# Designing a minibinder against a YlxR family protein

The site on this target, a YlxR family protein from Glycomycetaceae, is crowded with arginines spread over strands and loops. Their long, positively charged side chains are flexible and costly to take out of water, and a partner must accommodate several at once. The partner here is a helical minibinder of 69 residues. All structures and binding effects below are computed, and none is measured.

Target sequence: MKQTKGAARVRSPREEVDLPVVRNARPIRTCAGCRKRTTADRLLRIVADPTSRTGGEPVRLLPDPKRRLSGRGVHVHRSGQCLELALRKRALGRALRVEGKVDAGAVRTFFDSEA

Starting binder, the first running best: MLLEKAEYLFSKAKTRKDYAKVGKILIKEAKKEGNQMRYNDLKDGYYDFKDMPNLTQEEYRNYVLAVLQ

Modelled complex:
């Protein structure tokens, strides 16, 4: 009998990895700015505005706090610090498959309205 | 219902490729349900799993099950 249950507990010095899934667990995602993992509800989903992909102009980023906008999404902590870090690293454009520059103005405005 | 289906499919999956296939199946099911938030959450997690080799099969499974709760 070589099911995964016994081996998982004995194999790893990090036994917490093998613990049962906690009931009502929230999904975990990675912030594109600081790269730390946290629950998805602590992050802002950001998408590229498809109507701004006309070439030659920066692609507009849209805040998606309810995670309902279509397309690829990338997530950052709801802080200007993580947003600007992600922009400096070009992490938002890469994750959203944008060639060229992005325009984060709408996301900055969203954070200002929450502050 | 979709949670139970996910648990069953992941129990049959062995390789990273199998886990990705399970993810694609669940994304299609979520699209049929019309739940845009769930659909987006599953898609974003799937791309993370495909793009981030250090995201383990167990971590991906736990993510998907949490989305489907």

1. Y63W alters Tyr63 in the binder's fourth helix, which rests against target Pro27, Ile28 and Arg29 and hydrogen-bonds to the last. Is this variant predicted to bind less or more avidly than the running best? Far less avidly. No reliable bound arrangement emerges. Tryptophan is bulkier and lacks the hydroxyl, so it probably cannot fit while engaging Arg29.

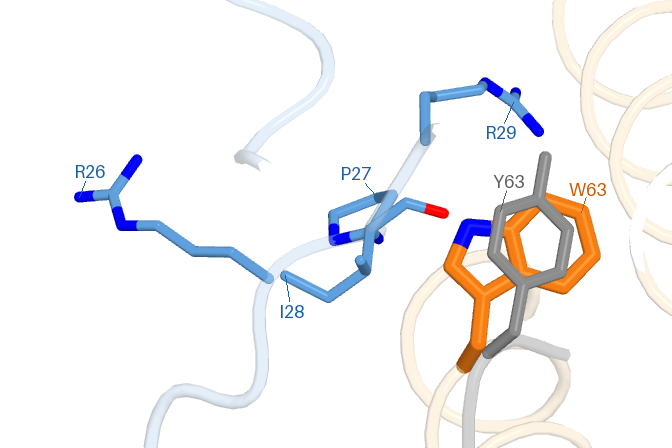
Y63W beside target Arg26, Pro27, Ile28 and Arg29, with the old side chain gray, the new one orange and target residues blue. These views use one predicted model apiece and draw its polar contacts as dashes; the text counts only contacts that most of the models share.

2. Asp44, in the binder's third helix, forms a salt bridge with target Arg45, hydrogen-bonds to the Gly73 backbone and lies against Gly73 and His75. What is the predicted net effect of D44V on binding? A large loss. The variant finds no convincing position on the target, likely because valine offers neither charge nor hydrogen bonding in a very polar spot.

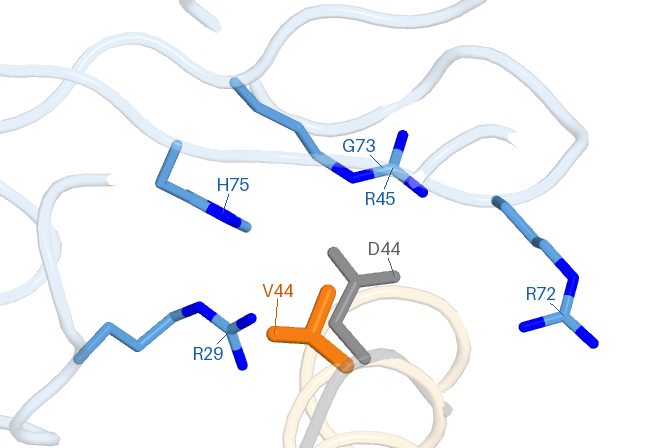
D44V laid onto the earlier design's pose, with target Arg29, Arg45, Arg72, Gly73 and His75.

3. Met52, in a binder loop, only grazes target Arg35. Is the M52Q variant predicted to improve on the running best? Yes, and it becomes the new running best. Gln52 makes no lasting target contact, and binder Glu59 loses its salt bridge with target Arg37, so the contacts do not explain the gain.

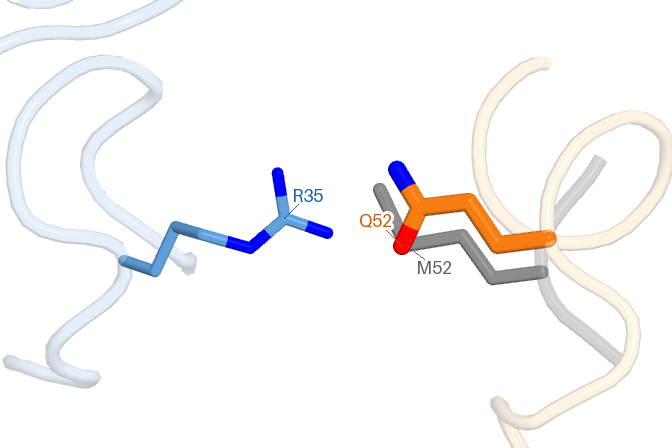
M52Q with target Arg35.

4. Tyr47, in the binder's third helix, leans on target Arg72. How does Y47D affect the modelled bound state? It stabilises it, and the replacement joins M52Q in the running best. Asp47 still lies against Arg72 and adds a salt bridge. That pairing appears to outweigh a new close approach between Arg72 and the binder's similarly charged Lys43.

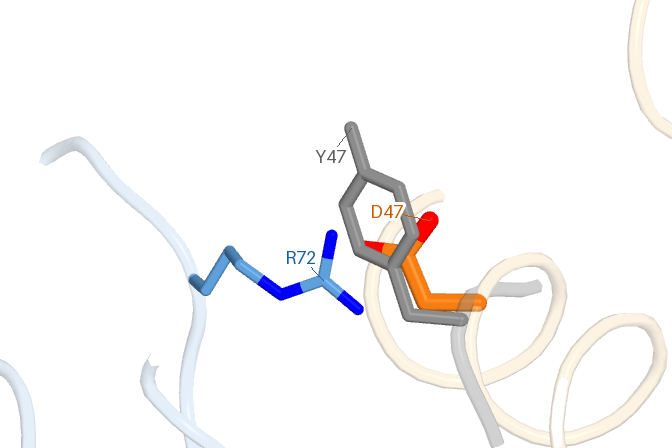
Y47D with target Arg72.

5. D44M returns to the binder aspartate that engages target Arg45, Gly73 and His75. On the predictions, is this variant worth synthesizing for tighter binding? No, it probably binds much worse, and no dependable complex is found. Methionine is flexible and unbranched yet fares like valine, which points to the missing carboxylate more than to shape.

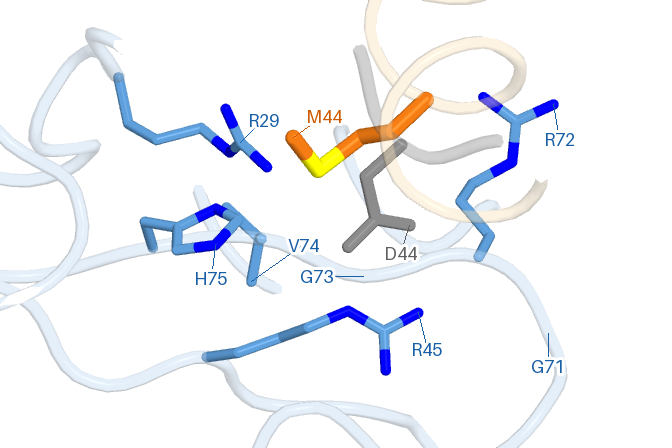
D44M with target Arg29, Arg45, His75 and the stretch from Gly71 to Val74.

6. Asp41, in the binder's third helix, touches target Arg67 and forms a salt bridge with it. Is D41E expected to help or hurt the interaction? Neither, really, so Asp41 stays. Glu41 keeps both contacts, presumably because the flexible arginine adjusts to an acid one carbon longer.

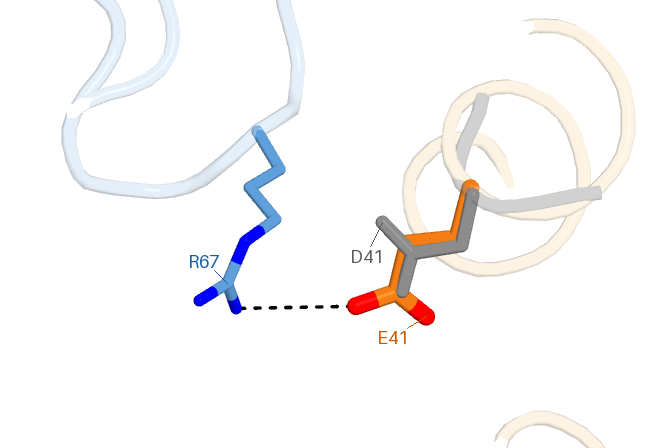
D41E with target Arg67.

7. Glu7, in the binder's first helix, brushes target Val21. Does the E7R variant bind less or more avidly in the model? About equally, and it is not kept. Arg7 has no persistent target contact, and binder Gln69 slips off target Asn24. The position seems peripheral enough to tolerate a charge reversal.

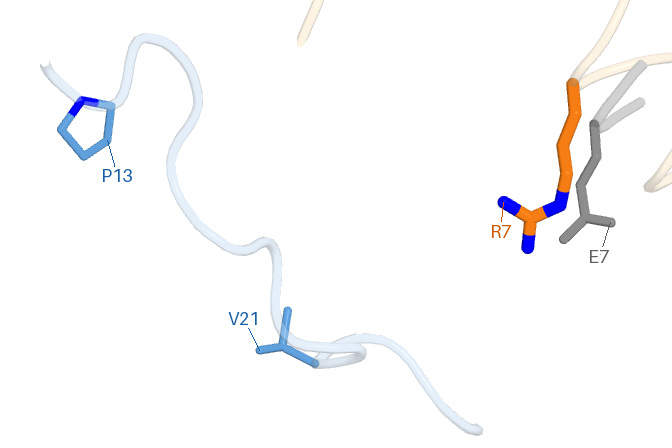
E7R with target Pro13 and Val21.

8. Binder Asp47 now lies against target Arg72 in a salt bridge. What net effect on binding is computed for D47S? A net loss. Ser47 hydrogen-bonds to Arg72, but binder Asp51 also loses its salt bridge to that arginine, and binder Gln69 leaves target Asn24. Although binder Lys43 no longer crowds Arg72, a neutral hydroxyl seems a poor substitute for charge pairing in this design.

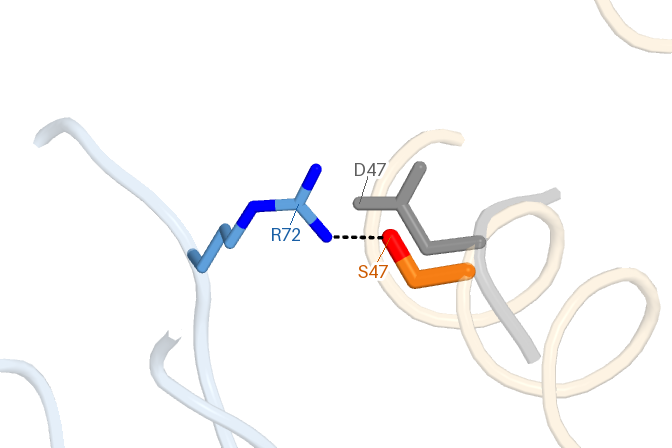
D47S with target Arg72.

9. Asn40, in the binder's third helix, sits against target Arg45 and hydrogen-bonds to the backbone of Arg67 and Leu69. Is the N40D variant a predicted improvement? No, it is a long step backward, with no trustworthy binding position. Asparagine's amide can donate hydrogen bonds to backbone carbonyls, whereas aspartate cannot. That probably matters more than attraction to nearby arginines.

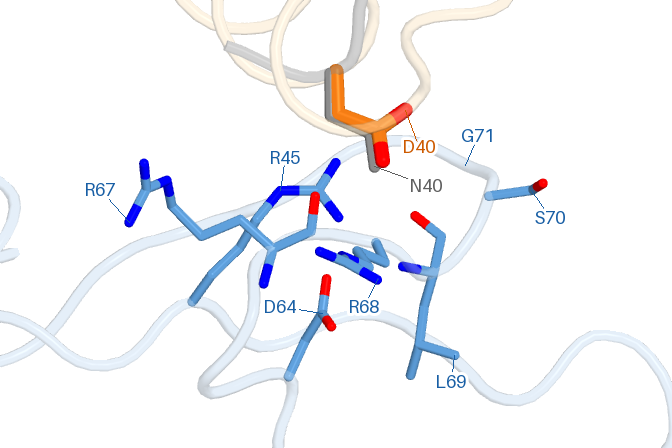
N40D laid onto the earlier design's pose, with target Arg45, Asp64 and the stretch from Arg67 to Gly71.

10. Binder Tyr63 currently rests on target Pro27 and Arg29, hydrogen-bonding to the latter. How would you characterise the computed impact of Y63A on the bound state? It is strongly destabilised. Ala63 hardly reaches Pro27, Ile28 or Arg29. The interface shifts: binder Asp44 leaves target Gly73, while binder Asp41, Asp48 and Gln52 find new hydrogen bonds. These apparently cannot make up for losing a side chain that engages Arg29.

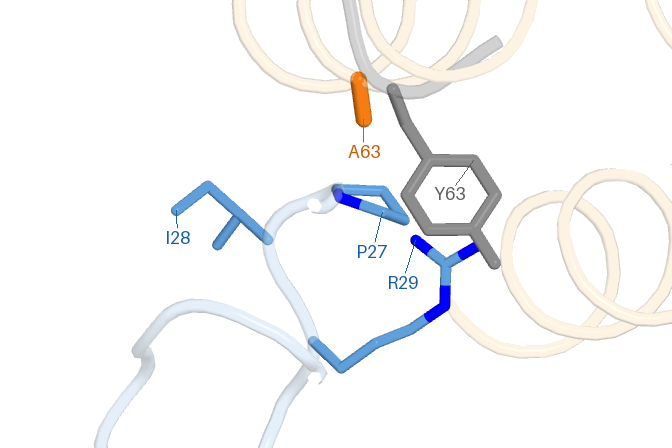
Y63A with target Pro27, Ile28 and Arg29.

11. Asp51, in the binder's third helix, forms salt bridges with target Arg72 and Arg97. Do the predictions make D51Q worth synthesizing for tighter binding? No, it probably binds worse. Gln51 only skims both arginines, and binder Asp47 no longer nestles against Arg72. Binder Glu59 regains target Arg37, but losing the charge at position 51 likely costs more.

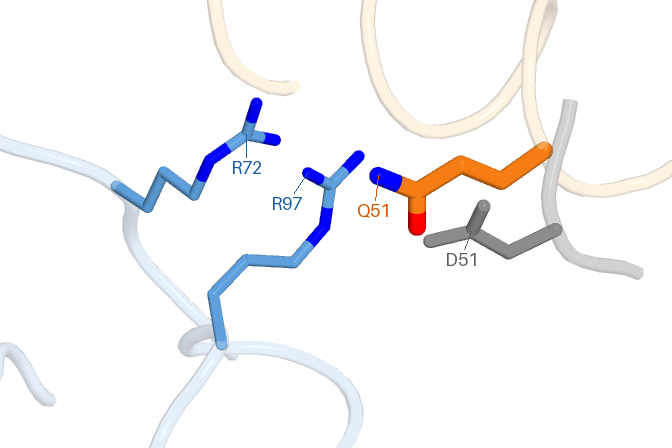
D51Q with target Arg72 and Arg97.

12. Y63D replaces the binder tyrosine that lies on target Pro27 and hydrogen-bonds to Arg29. Would it help or hurt the modelled interaction? It helps, and the running best now carries M52Q/Y47D/Y63D. Asp63 still touches Pro27, hydrogen-bonds to the Ile28 backbone and forms a salt bridge with Arg29. Binder Asp41 gains a backbone hydrogen bond with Arg29, though binder Asp44 leaves target Gly73. Taken with tryptophan and alanine, this suggests that a well-placed polar partner for Arg29 matters more than a ring.

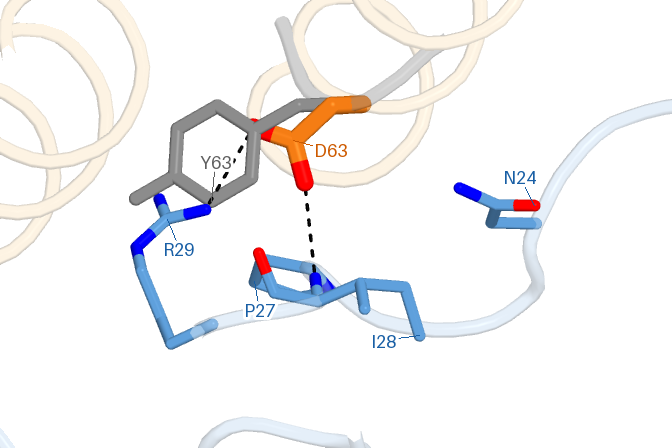
Y63D with target Asn24, Pro27, Ile28 and Arg29.

13. Binder Asp44 now sits against target Arg29 and His75 and retains its salt bridge with Arg45. Is the D44T variant expected to bind less or more avidly than the running best? Less avidly. Thr44 touches the same two neighbours but loses the salt bridge, and binder Asp47 and Asp51 both lose theirs to target Arg72. The charge at position 44 may help hold the whole helix in place.

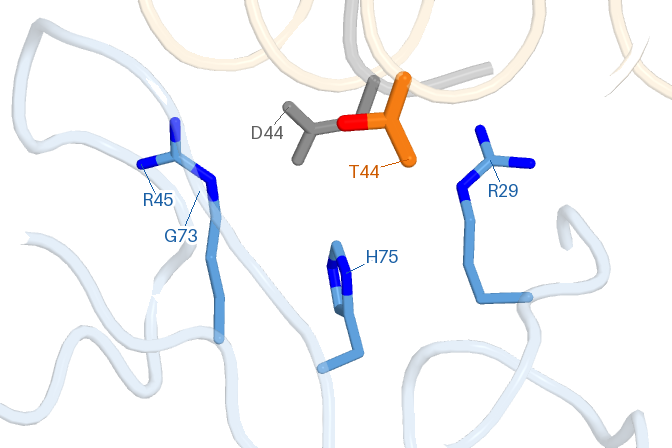
D44T with target Arg29, Arg45, Gly73 and His75.

14. D44N alters the same binder aspartate, paired with target Arg45 and flanked by Arg29 and His75. What is the predicted net effect on binding? A net loss. Asn44 stays against Arg29 and His75, but the Arg45 salt bridge goes, as does the one between binder Asp51 and target Arg72. Asparagine nearly matches aspartate in shape, making this the clearest sign that the charge itself counts.

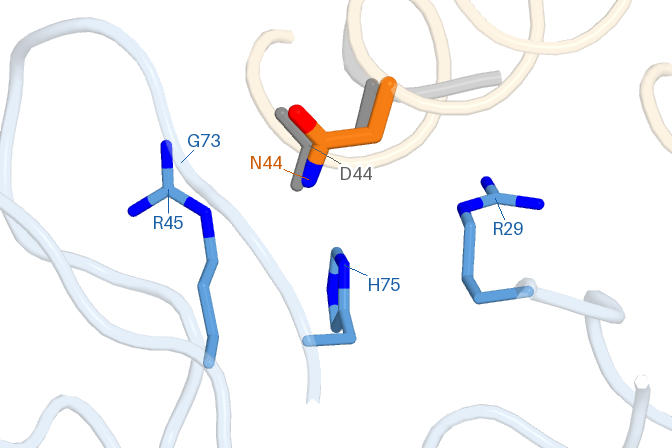
D44N with target Arg29, Arg45, Gly73 and His75.

15. Gly45, in the binder's third helix, makes only glancing contact with target Arg29. Is the G45Q variant computed to be an improvement? No, it is a large step backward. Gln45 presses on Arg29, which now engages binder Asp44 and Asp48 and loses binder Asp41 and Asp63. Asp63 also leaves target Pro27. Glycine probably leaves room for Arg29 to lie in a more favorable position.

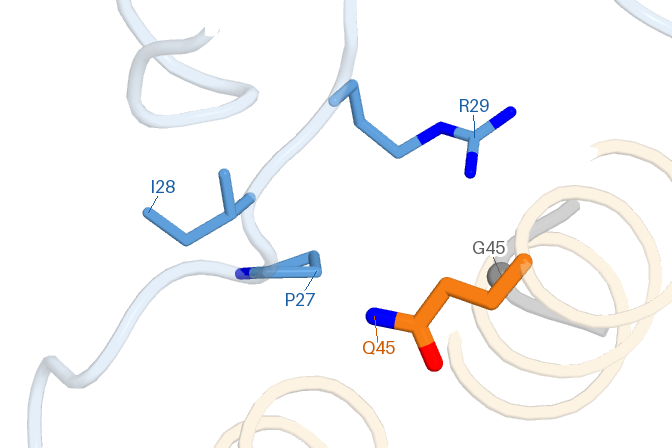
G45Q with target Pro27, Ile28 and Arg29.

16. Leu55, in a binder loop, rests against target Arg37. What does L55K do to the predicted bound state? It destabilises it. Lys55 hydrogen-bonds to the backbone of target Ile28 but brings its positive charge close to Arg29, and binder Asp63 lifts off target Pro27. Repulsion and lost packing likely outweigh the gains, which include a salt bridge from binder Glu59 to Arg37.

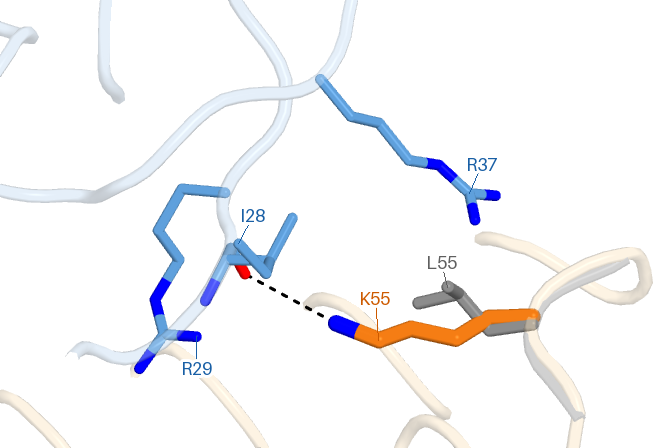
L55K with target Ile28, Arg29 and Arg37.

17. D47S is tried again, now alongside Y63D, with binder Asp47 still lying against target Arg72 in a salt bridge. Is this variant worth synthesizing for tighter binding? Probably not; predicted binding looks unchanged, so Asp47 stays. Ser47 has no stable target contact, and Arg72 parts from binder Asp51 and Lys43. The contacts do not explain why this costs less than before, though the added grip of Asp63 may reduce reliance on Arg72.

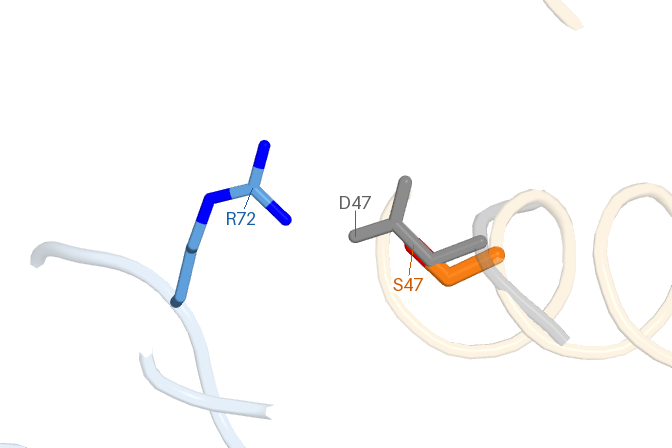
D47S with target Arg72.

18. Arg61, in the binder's fourth helix, just brushes target Val21. Is R61Q predicted to help or hurt? Neither, really, and it is not adopted. Gln61 makes no consistent target contact, so this charge probably lies too far out to matter.

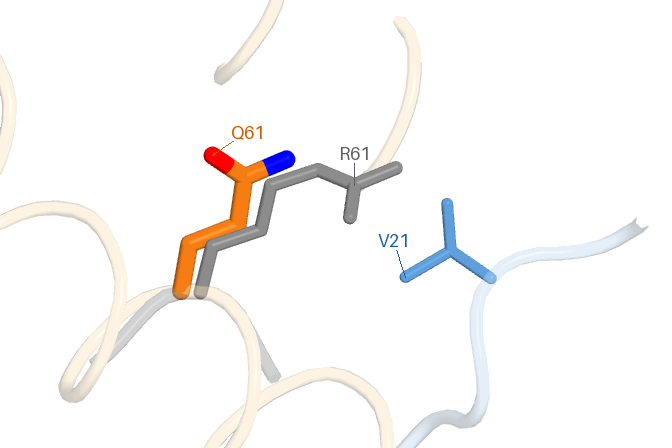
R61Q with target Val21.

The best design overall is Y47D/M52Q/Y63D, predicted to bind far better than the starting binder and with a confidently modelled interface.

Final binder: MLLEKAEYLFSKAKTRKDYAKVGKILIKEAKKEGNQMRYNDLKDGYDDFKDQPNLTQEEYRNDVLAVLQ

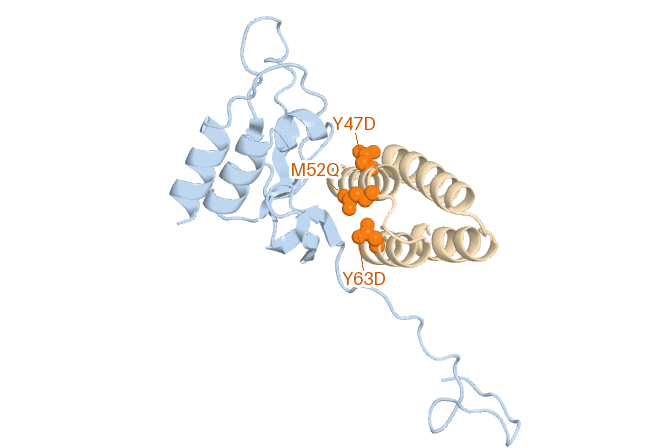
The whole final complex, with the target pale blue, the binder pale orange and side chains that differ from the start as orange spheres.

The predictions favor a binder that places acids precisely against the target's arginines. Binder position 44 needs its negative charge for target Arg45, since every neutral replacement tried fares worse. Position 63 does best with aspartate, which meets both target Arg29 and the Ile28 backbone. Asp51 and Asp47 share target Arg72, although the value of Asp47 depends on the rest of the design. Position 41 accepts either acid opposite target Arg67.

The predictions also favor several neutral binder residues: Asn40 to hydrogen-bond with the target's loop backbone, Gly45 to leave room for target Arg29, and Leu55 against target Arg37. Glutamine is preferred to methionine at position 52 and reaches target Thr30 in the final model, though its original benefit is unexplained. Positions 7 and 61 tolerate the changes tried. What to avoid is an acid at position 40, a hydrophobic residue at 44, added bulk at 45, a positive charge at 55, and tryptophan or alanine at 63.